# Substitutions in a minibinder against a Flavobacteriales transcription elongation factor

The target is a transcription elongation factor from Flavobacteriales.

Target sequence: MEKLQLKKDILEAGKAKMEGVVNDFQERVNELKAAAGNDMQEIASQSESRTGSDIEFMDSLATQLDFAINELETLNRVDINTKHNKVEFGSVVVTDKRNLFVSTGIEEFEVGDKKYFGLSAQAPLYKNMAGCSQGDKVSFNGIEYKVLEVF

Starting binder: SLREELERLFREAVGDPELREAVEDFQERIELVLMAMAPIRGELEARELLEELRAELERRARR

Here is the predicted structure of the unmutated complex.
Amino acid sequence: MEKLQLKKDILEAGKAKMEGVVNDFQERVNELKAAAGNDMQEIASQSESRTGSDIEFMDSLATQLDFAINELETLNRVDINTKHNKVEFGSVVVTDKRNLFVSTGIEEFEVGDKKYFGLSAQAPLYKNMAGCSQGDKVSFNGIEYKVLEVF
Amino acid sequence: SLREELERLFREAVGDPELREAVEDFQERIELVLMAMAPIRGELEARELLEELRAELERRARR
């Protein structure tokens, strides 16, 4: 089915995008660990506040990496063989503003000539869109979205 | 706050089309991640985008 193949392509593109995000965060964490190792050699002569700031930055990066890994695992749970007629996990939502893939939060990616964004089921926008069908309208932050198609 | 920092960068970019273009582009991206991602994830991603914006503004100001 042409729509199921499109959804498969969307899922694959979204996964590739998130794999890149995971790899980027992993590299940044590795680089910070190397830098922190050098700072540990200097710690005897430096203030505790500098060490605390480095720990907080590394903790933030580690948190972001953990989120990205969990988001990628969420994508692995999508059943592309299910067609949807309402906005729910695993659906593709075509609107008059943006095309959304309800799965996890993913910045813009392209499939064919069209652009898609990943919409997390935990996102503020999803809370307003959940359960909507073709023809429904959703307002968020003063912007109105018209649901044109769900699959 | 993230909102206060964005407003400050907008004010700094007033009157410079190249700087304003960058602020507007990144603001659109920041708004999208805040509404389409889980709240904690979106906040962290928005902060990363803000830091990228600052670096981009510095690059454009040096030209």

All structures and binding effects here come from computation, not from measurement.

1. By the model's reckoning, Arg41Thr/Glu48Leu/Leu49Ser is a far weaker binder than the starting design. In the binder's third helix, Arg41 originally rests against target Phe67, Glu48 forms a salt bridge with target Arg28 and a hydrogen bond with Gln64, and Leu49 grazes target Glu107. The mutant cannot be placed reliably on the target, and no single substitution can be blamed.

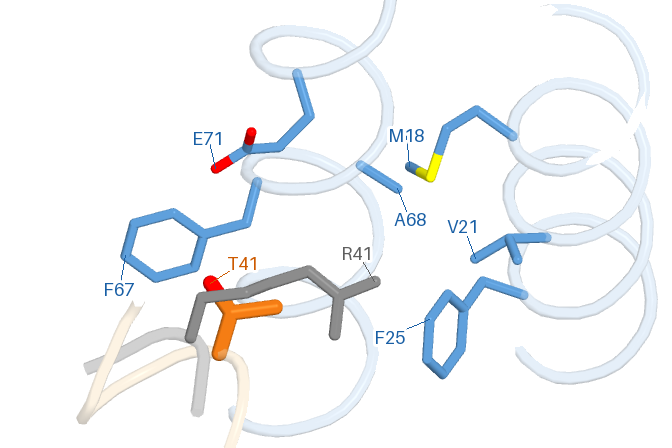
Arg41Thr overlaid on the earlier pose, with the old side chain gray, the new one orange and target residues, including Phe67 and Glu71, blue. Each close-up shows one of several predicted models, with close polar atoms joined by dashes; the text goes by what most predictions agree on, which may be fewer bonds.

2. The predicted change in binding for Glu28Thr is a large decrease. Glu28, in the binder's second helix, forms a salt bridge with target Arg98. Threonine is shorter and uncharged, so losing that pair is a plausible cause, though the mutant has no dependable pose to confirm it.

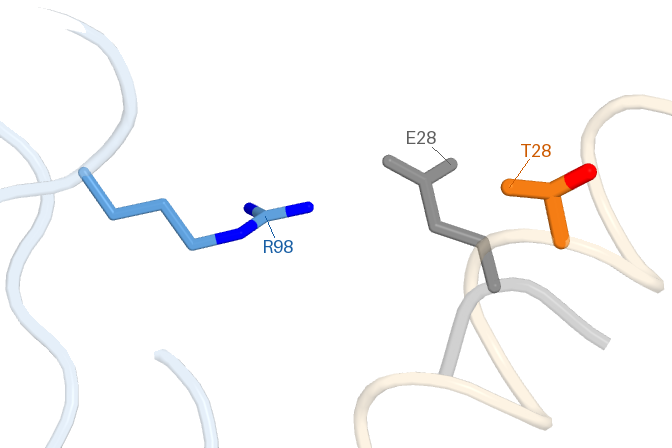
Glu28Thr overlaid on the earlier pose, beside target Arg98.

3. Under Ala36Ile, modelled affinity moves upward. Binder Ala36, at the end of the second helix, shares a backbone hydrogen bond with target Ser120. Isoleucine keeps that bond and also reaches target strand residues Phe117 and Leu119, probably covering hydrophobic surface that alanine is too small to bury. This mutant becomes the best design so far.

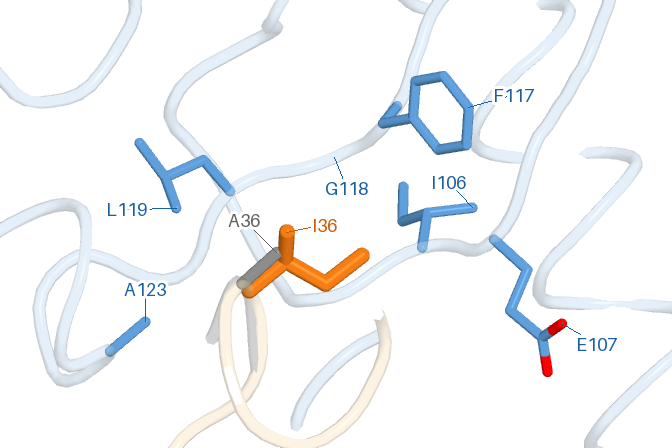
Ala36Ile near target Ile106, Phe117 and Leu119.

4. As a result of Ala38Tyr/Arg41Leu/Leu44Val, much of the predicted affinity is lost. In the best design so far, loop residue Ala38 touches target Gln122, and binder Leu44 lies against target Gln64 and Phe67. Binder Arg41 contacts target Met18 and Phe67, pairs with Glu71 and hydrogen-bonds to the Gly105 backbone. Leucine cannot make those polar bonds and tyrosine may crowd the loop, but the mutant's placement is too uncertain to tell.

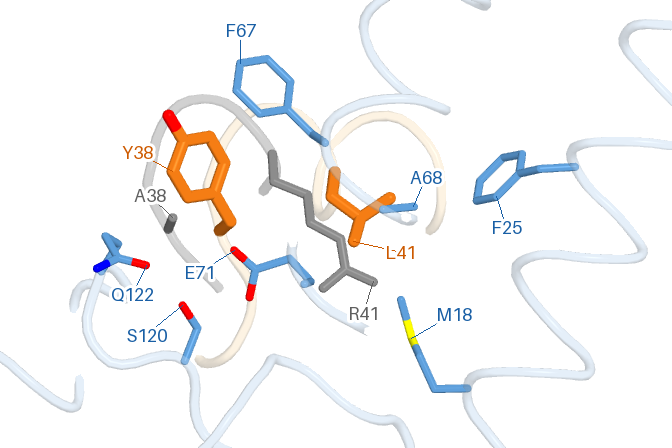
Arg41Leu and Ala38Tyr near target Phe67, Glu71 and Gln122.

5. Pro39Met/Arg41Asn/Leu44Gln is predicted to be greatly weakened relative to the best design so far. Binder Pro39 only brushes target Gln122, whereas binder Arg41 and Leu44 both lean on target Phe67. Two polar amides may cover that ring poorly, and removing proline may alter the start of the third helix. No reliable complex emerges.

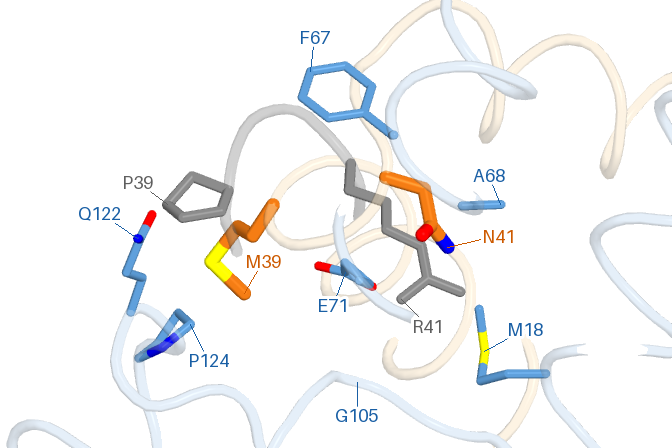
Arg41Asn and Pro39Met overlaid on the earlier pose, near target Phe67, Glu71 and Gln122.

6. With Glu51Leu, affinity is expected to stay about where it is. Neither side chain makes a lasting target contact from this third-helix position, which fits the result. The substitution is not kept from this mutant.

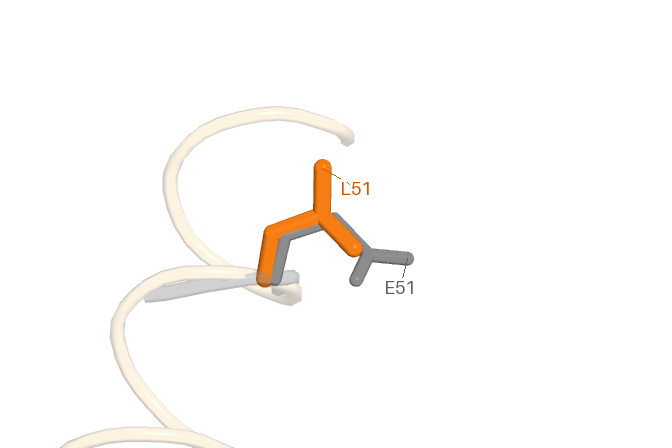
Glu51Leu, with no target residue near enough to draw.

7. The model rates Met35Asn/Arg41Ile/Glu45Lys a far weaker binder than the best design so far. Binder Glu45 sits near target Glu107, so lysine might relieve a repulsion. However, the mutant also gives up the methionine that lies against target Leu125 and Phe140, along with the arginine paired with target Glu71. Without a trustworthy pose, the cause stays open.

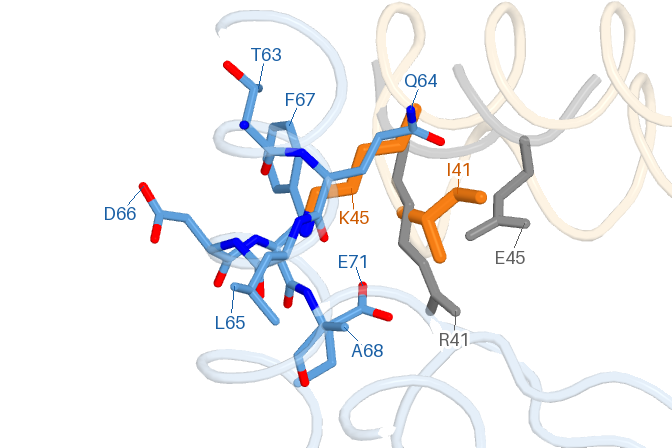
Arg41Ile and Glu45Lys overlaid on the earlier pose, near target Gln64, Phe67 and Glu71.

8. For Ala38Leu/Ile40Met/Leu44Asn, the computed change in binding is a steep decrease. Beforehand, binder Ala38 meets target Gln122, while binder Ile40 and Leu44 both touch target Phe67. A bulkier loop residue or poorer cover of that ring could be responsible, but the model finds no convincing bound arrangement.

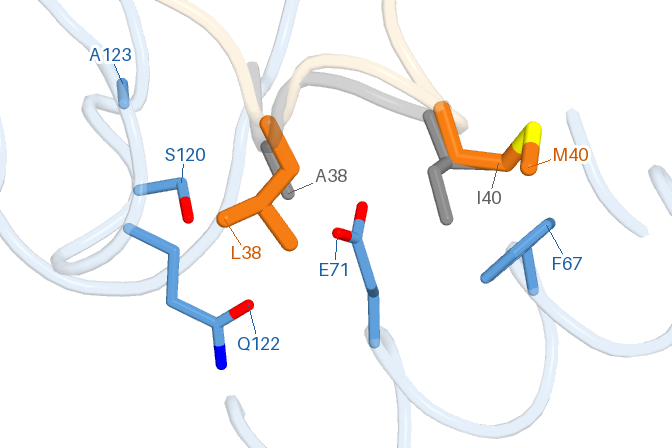
Ala38Leu and Ile40Met overlaid on the earlier pose, near target Phe67, Ser120 and Gln122.

9. Under Ala55Arg, predicted affinity hardly moves. Binder position 55, further along the third helix, has no persistent target contact before or after. The hydrogen bond from binder Glu48 to target Gln64 disappears, which suggests that it contributes little. The substitution is dropped.

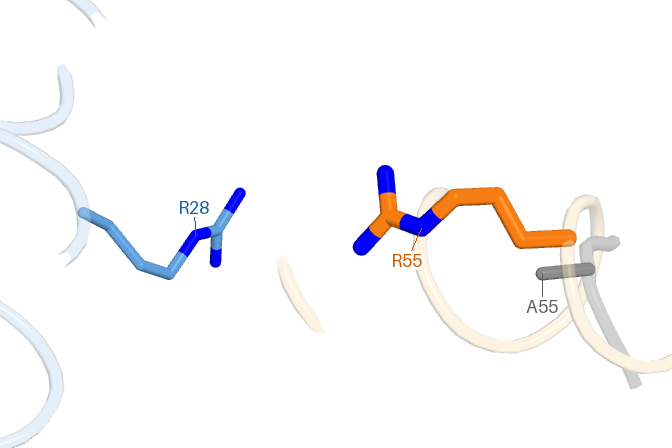
Ala55Arg with target Arg28.

10. As a result of Met35Ala/Glu45Phe/Glu51Leu, the binder gains predicted affinity. Binder Ala35 keeps the backbone hydrogen bond to target Leu125 and the contact with Phe140, losing only the packing against Leu125. Binder Phe45 replaces a negative charge near target Glu107 with a ring that contacts both Glu107 and Phe25. Binder Leu51 now reaches target Phe57, although Glu51Leu alone makes little difference. Less repulsion and more hydrophobic contact probably explain the gain, and all three substitutions are carried forward with Ile36.

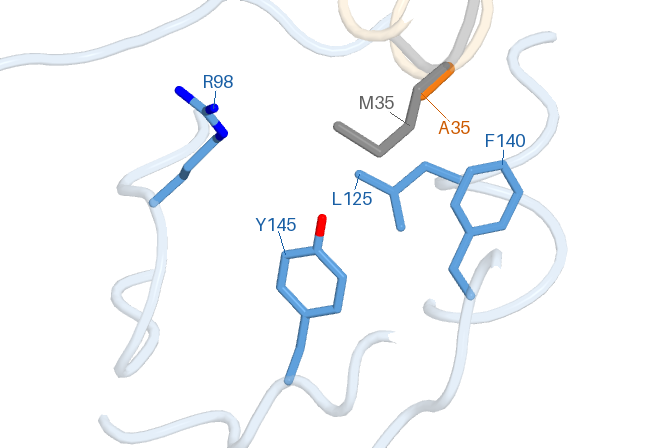
Met35Ala near target Leu125, Phe140 and Tyr145.

11. The prediction for Ile36Ala/Leu44Ala/Leu51Arg is binding much weakened relative to the best design so far. Three hydrophobic binder side chains go at once: Ile36 on target Leu119, Leu44 on target Gln64 and Phe67, and Leu51 on target Phe57. The mutant has no reliable pose. Undoing the favorable Ala36Ile probably accounts for part of the loss.

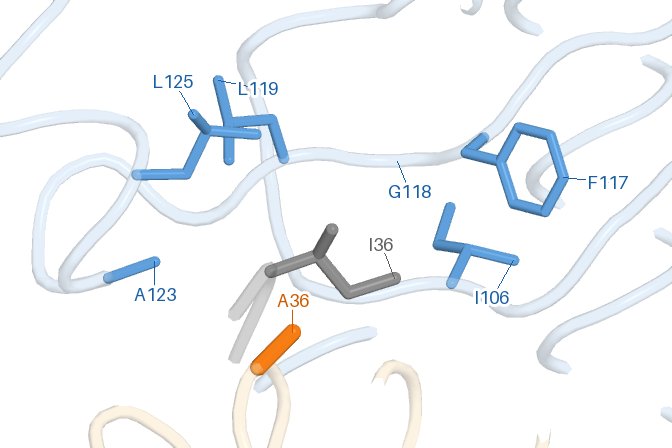
Ile36Ala overlaid on the earlier pose, near target Phe117 and Leu119.

12. With Ala38Pro/Leu44Ser/Glu48Phe, affinity is expected to increase. Binder Pro38 settles against target Ser120 and Gln122, which alanine only skims. Binder Ser44 trades leucine's packing for hydrogen bonds to target Gln64. Binder Phe48 gives up the salt bridge with target Arg28 and lies among Phe25, Phe57, Ser60, Leu61 and Gln64, a largely hydrophobic helical patch that plausibly suits a ring. Elsewhere, binder Ile36, Phe45 and Glu52 gain contacts with target Gly105, Gln64 and Phe57, respectively, while binder Ile40 leaves target Phe67. The credit cannot be divided, and all three substitutions are kept.

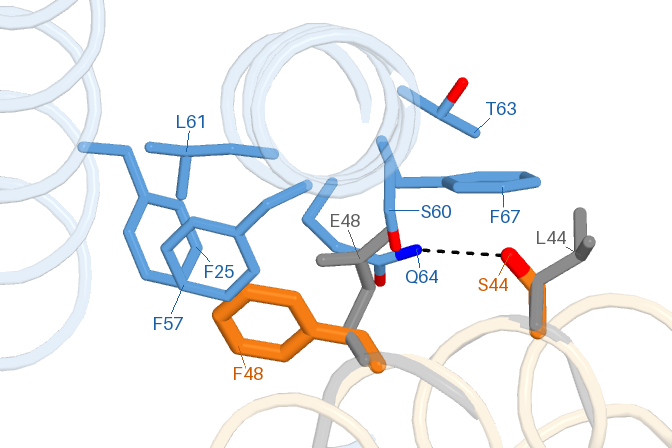
Glu48Phe and Leu44Ser near target Phe25, Phe57, Leu61 and Gln64, with the old binder overlaid on the new pose.

13. By the model's estimate, Val33Arg/Leu34Val/Arg41Val binds far more weakly than the best design so far. Binder Arg33 bonds to target Gln64 and Glu107, but binder Arg29 loses its own salt bridge to Glu107, and binder Ser44 its hydrogen bonds to Gln64. Binder Val41 still touches target Phe67 but lacks arginine's bonds to Gln64 and Glu71, and position 34 remains marginal. Although binder Met37 and Phe45 gain contact with Phe67, the new interactions seem not to repay those displaced.

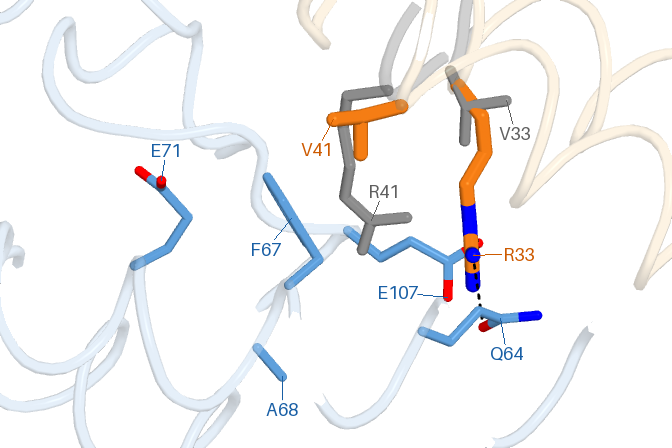
Arg41Val and Val33Arg near target Gln64, Phe67, Glu71 and Glu107.

14. The computed change in binding for Leu32Met is essentially none. Methionine lies against target Arg98 and Phe117 just as leucine does, so either hydrophobic chain appears adequate. Binder Ile36 gains contact with target Phe117 while binder Glu52 leaves target Phe57. Leu32 stays.

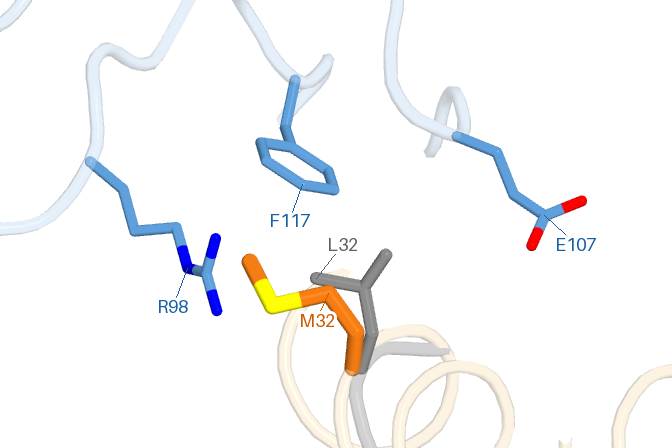
Leu32Met near target Arg98, Glu107 and Phe117.

15. Under Arg41Glu, modelled affinity holds roughly steady. Glutamate keeps contact with target Phe67, but loses the hydrogen bond to Gln64 and puts a like charge beside Glu71 where there was a salt bridge. The contacts do not explain this tolerance, but it suggests that arginine's polar bonds are dispensable in this design. Arg41 is retained.

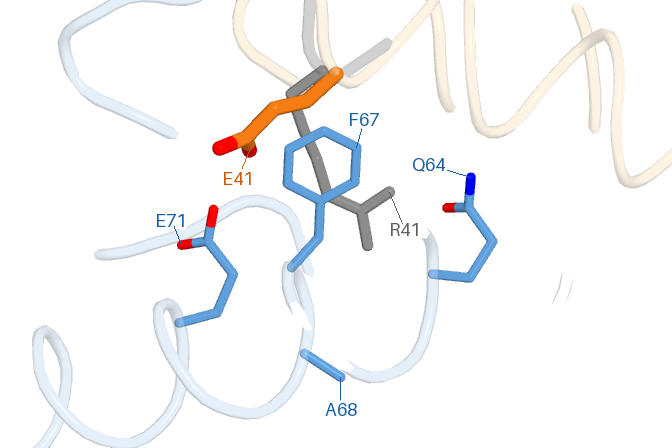
Arg41Glu near target Gln64, Phe67 and Glu71.

16. As a result of Ala35Leu/Arg41Trp/Phe45Arg, a great deal of predicted affinity is lost. Binder Leu35 adds packing against target Leu125. Binder Trp41 touches target Phe67, Glu71 and Gly105 without arginine's polar bonds. Binder Arg45 gains a salt bridge with target Glu107 but leaves Phe25. The lost aromatic contact or the bulk of tryptophan may outweigh the additions, though neither is tested alone.

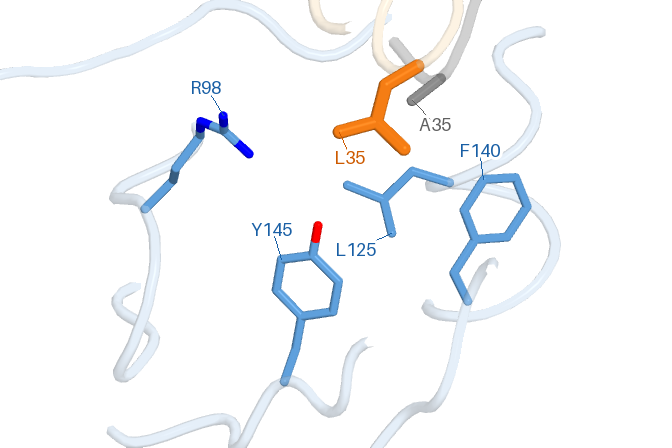
Ala35Leu near target Leu125, Phe140 and Tyr145.

The best design overall is mutant 12, which differs from the start by Met35Ala/Ala36Ile/Ala38Pro/Leu44Ser/Glu45Phe/Glu48Phe/Glu51Leu. It is predicted to bind far better than the starting design, and its interface is modelled with confidence.

Final sequence: SLREELERLFREAVGDPELREAVEDFQERIELVLAIMPPIRGESFARFLLLELRAELERRARR

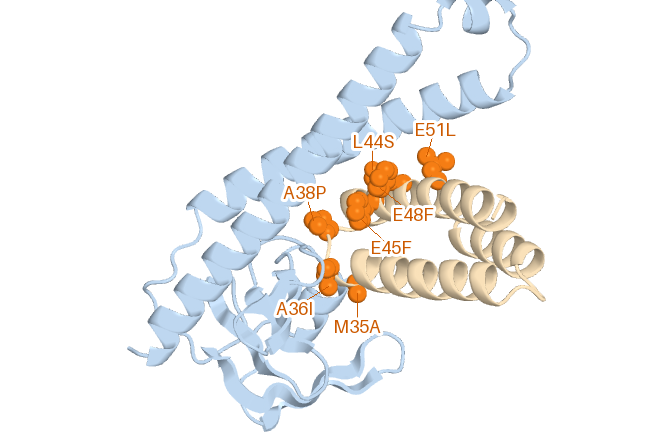
The final complex, with the target pale blue, the binder pale orange and the side chains that differ from the start as orange spheres.

The predictions favor a binder that covers two hydrophobic regions. Along the target's strands, they favor isoleucine over alanine at binder position 36, against target Leu119, the only gain traced to a single substitution. Leucine or methionine serves at 32. The backbones of binder residues 35 and 36 bond to target Leu125 and Ser120, and alanine suffices at 35.

On the target's helical face, they favor phenylalanine at binder positions 45 and 48 and leucine at 51, together covering target Phe25, Phe57 and Leu61. Binder Ser44 bonds to target Gln64, and binder Pro38 fits the target loop at Ser120 and Gln122. These choices are supported only in combination.

The predictions argue against threonine at binder position 28 in the starting design, although Glu28's salt bridge is absent from the final interface. Every mutant with an uncharged residue at 41, or a new positive charge at 33 or 45, also fares much worse. These always come with other substitutions, so they are grounds for caution rather than firm rules.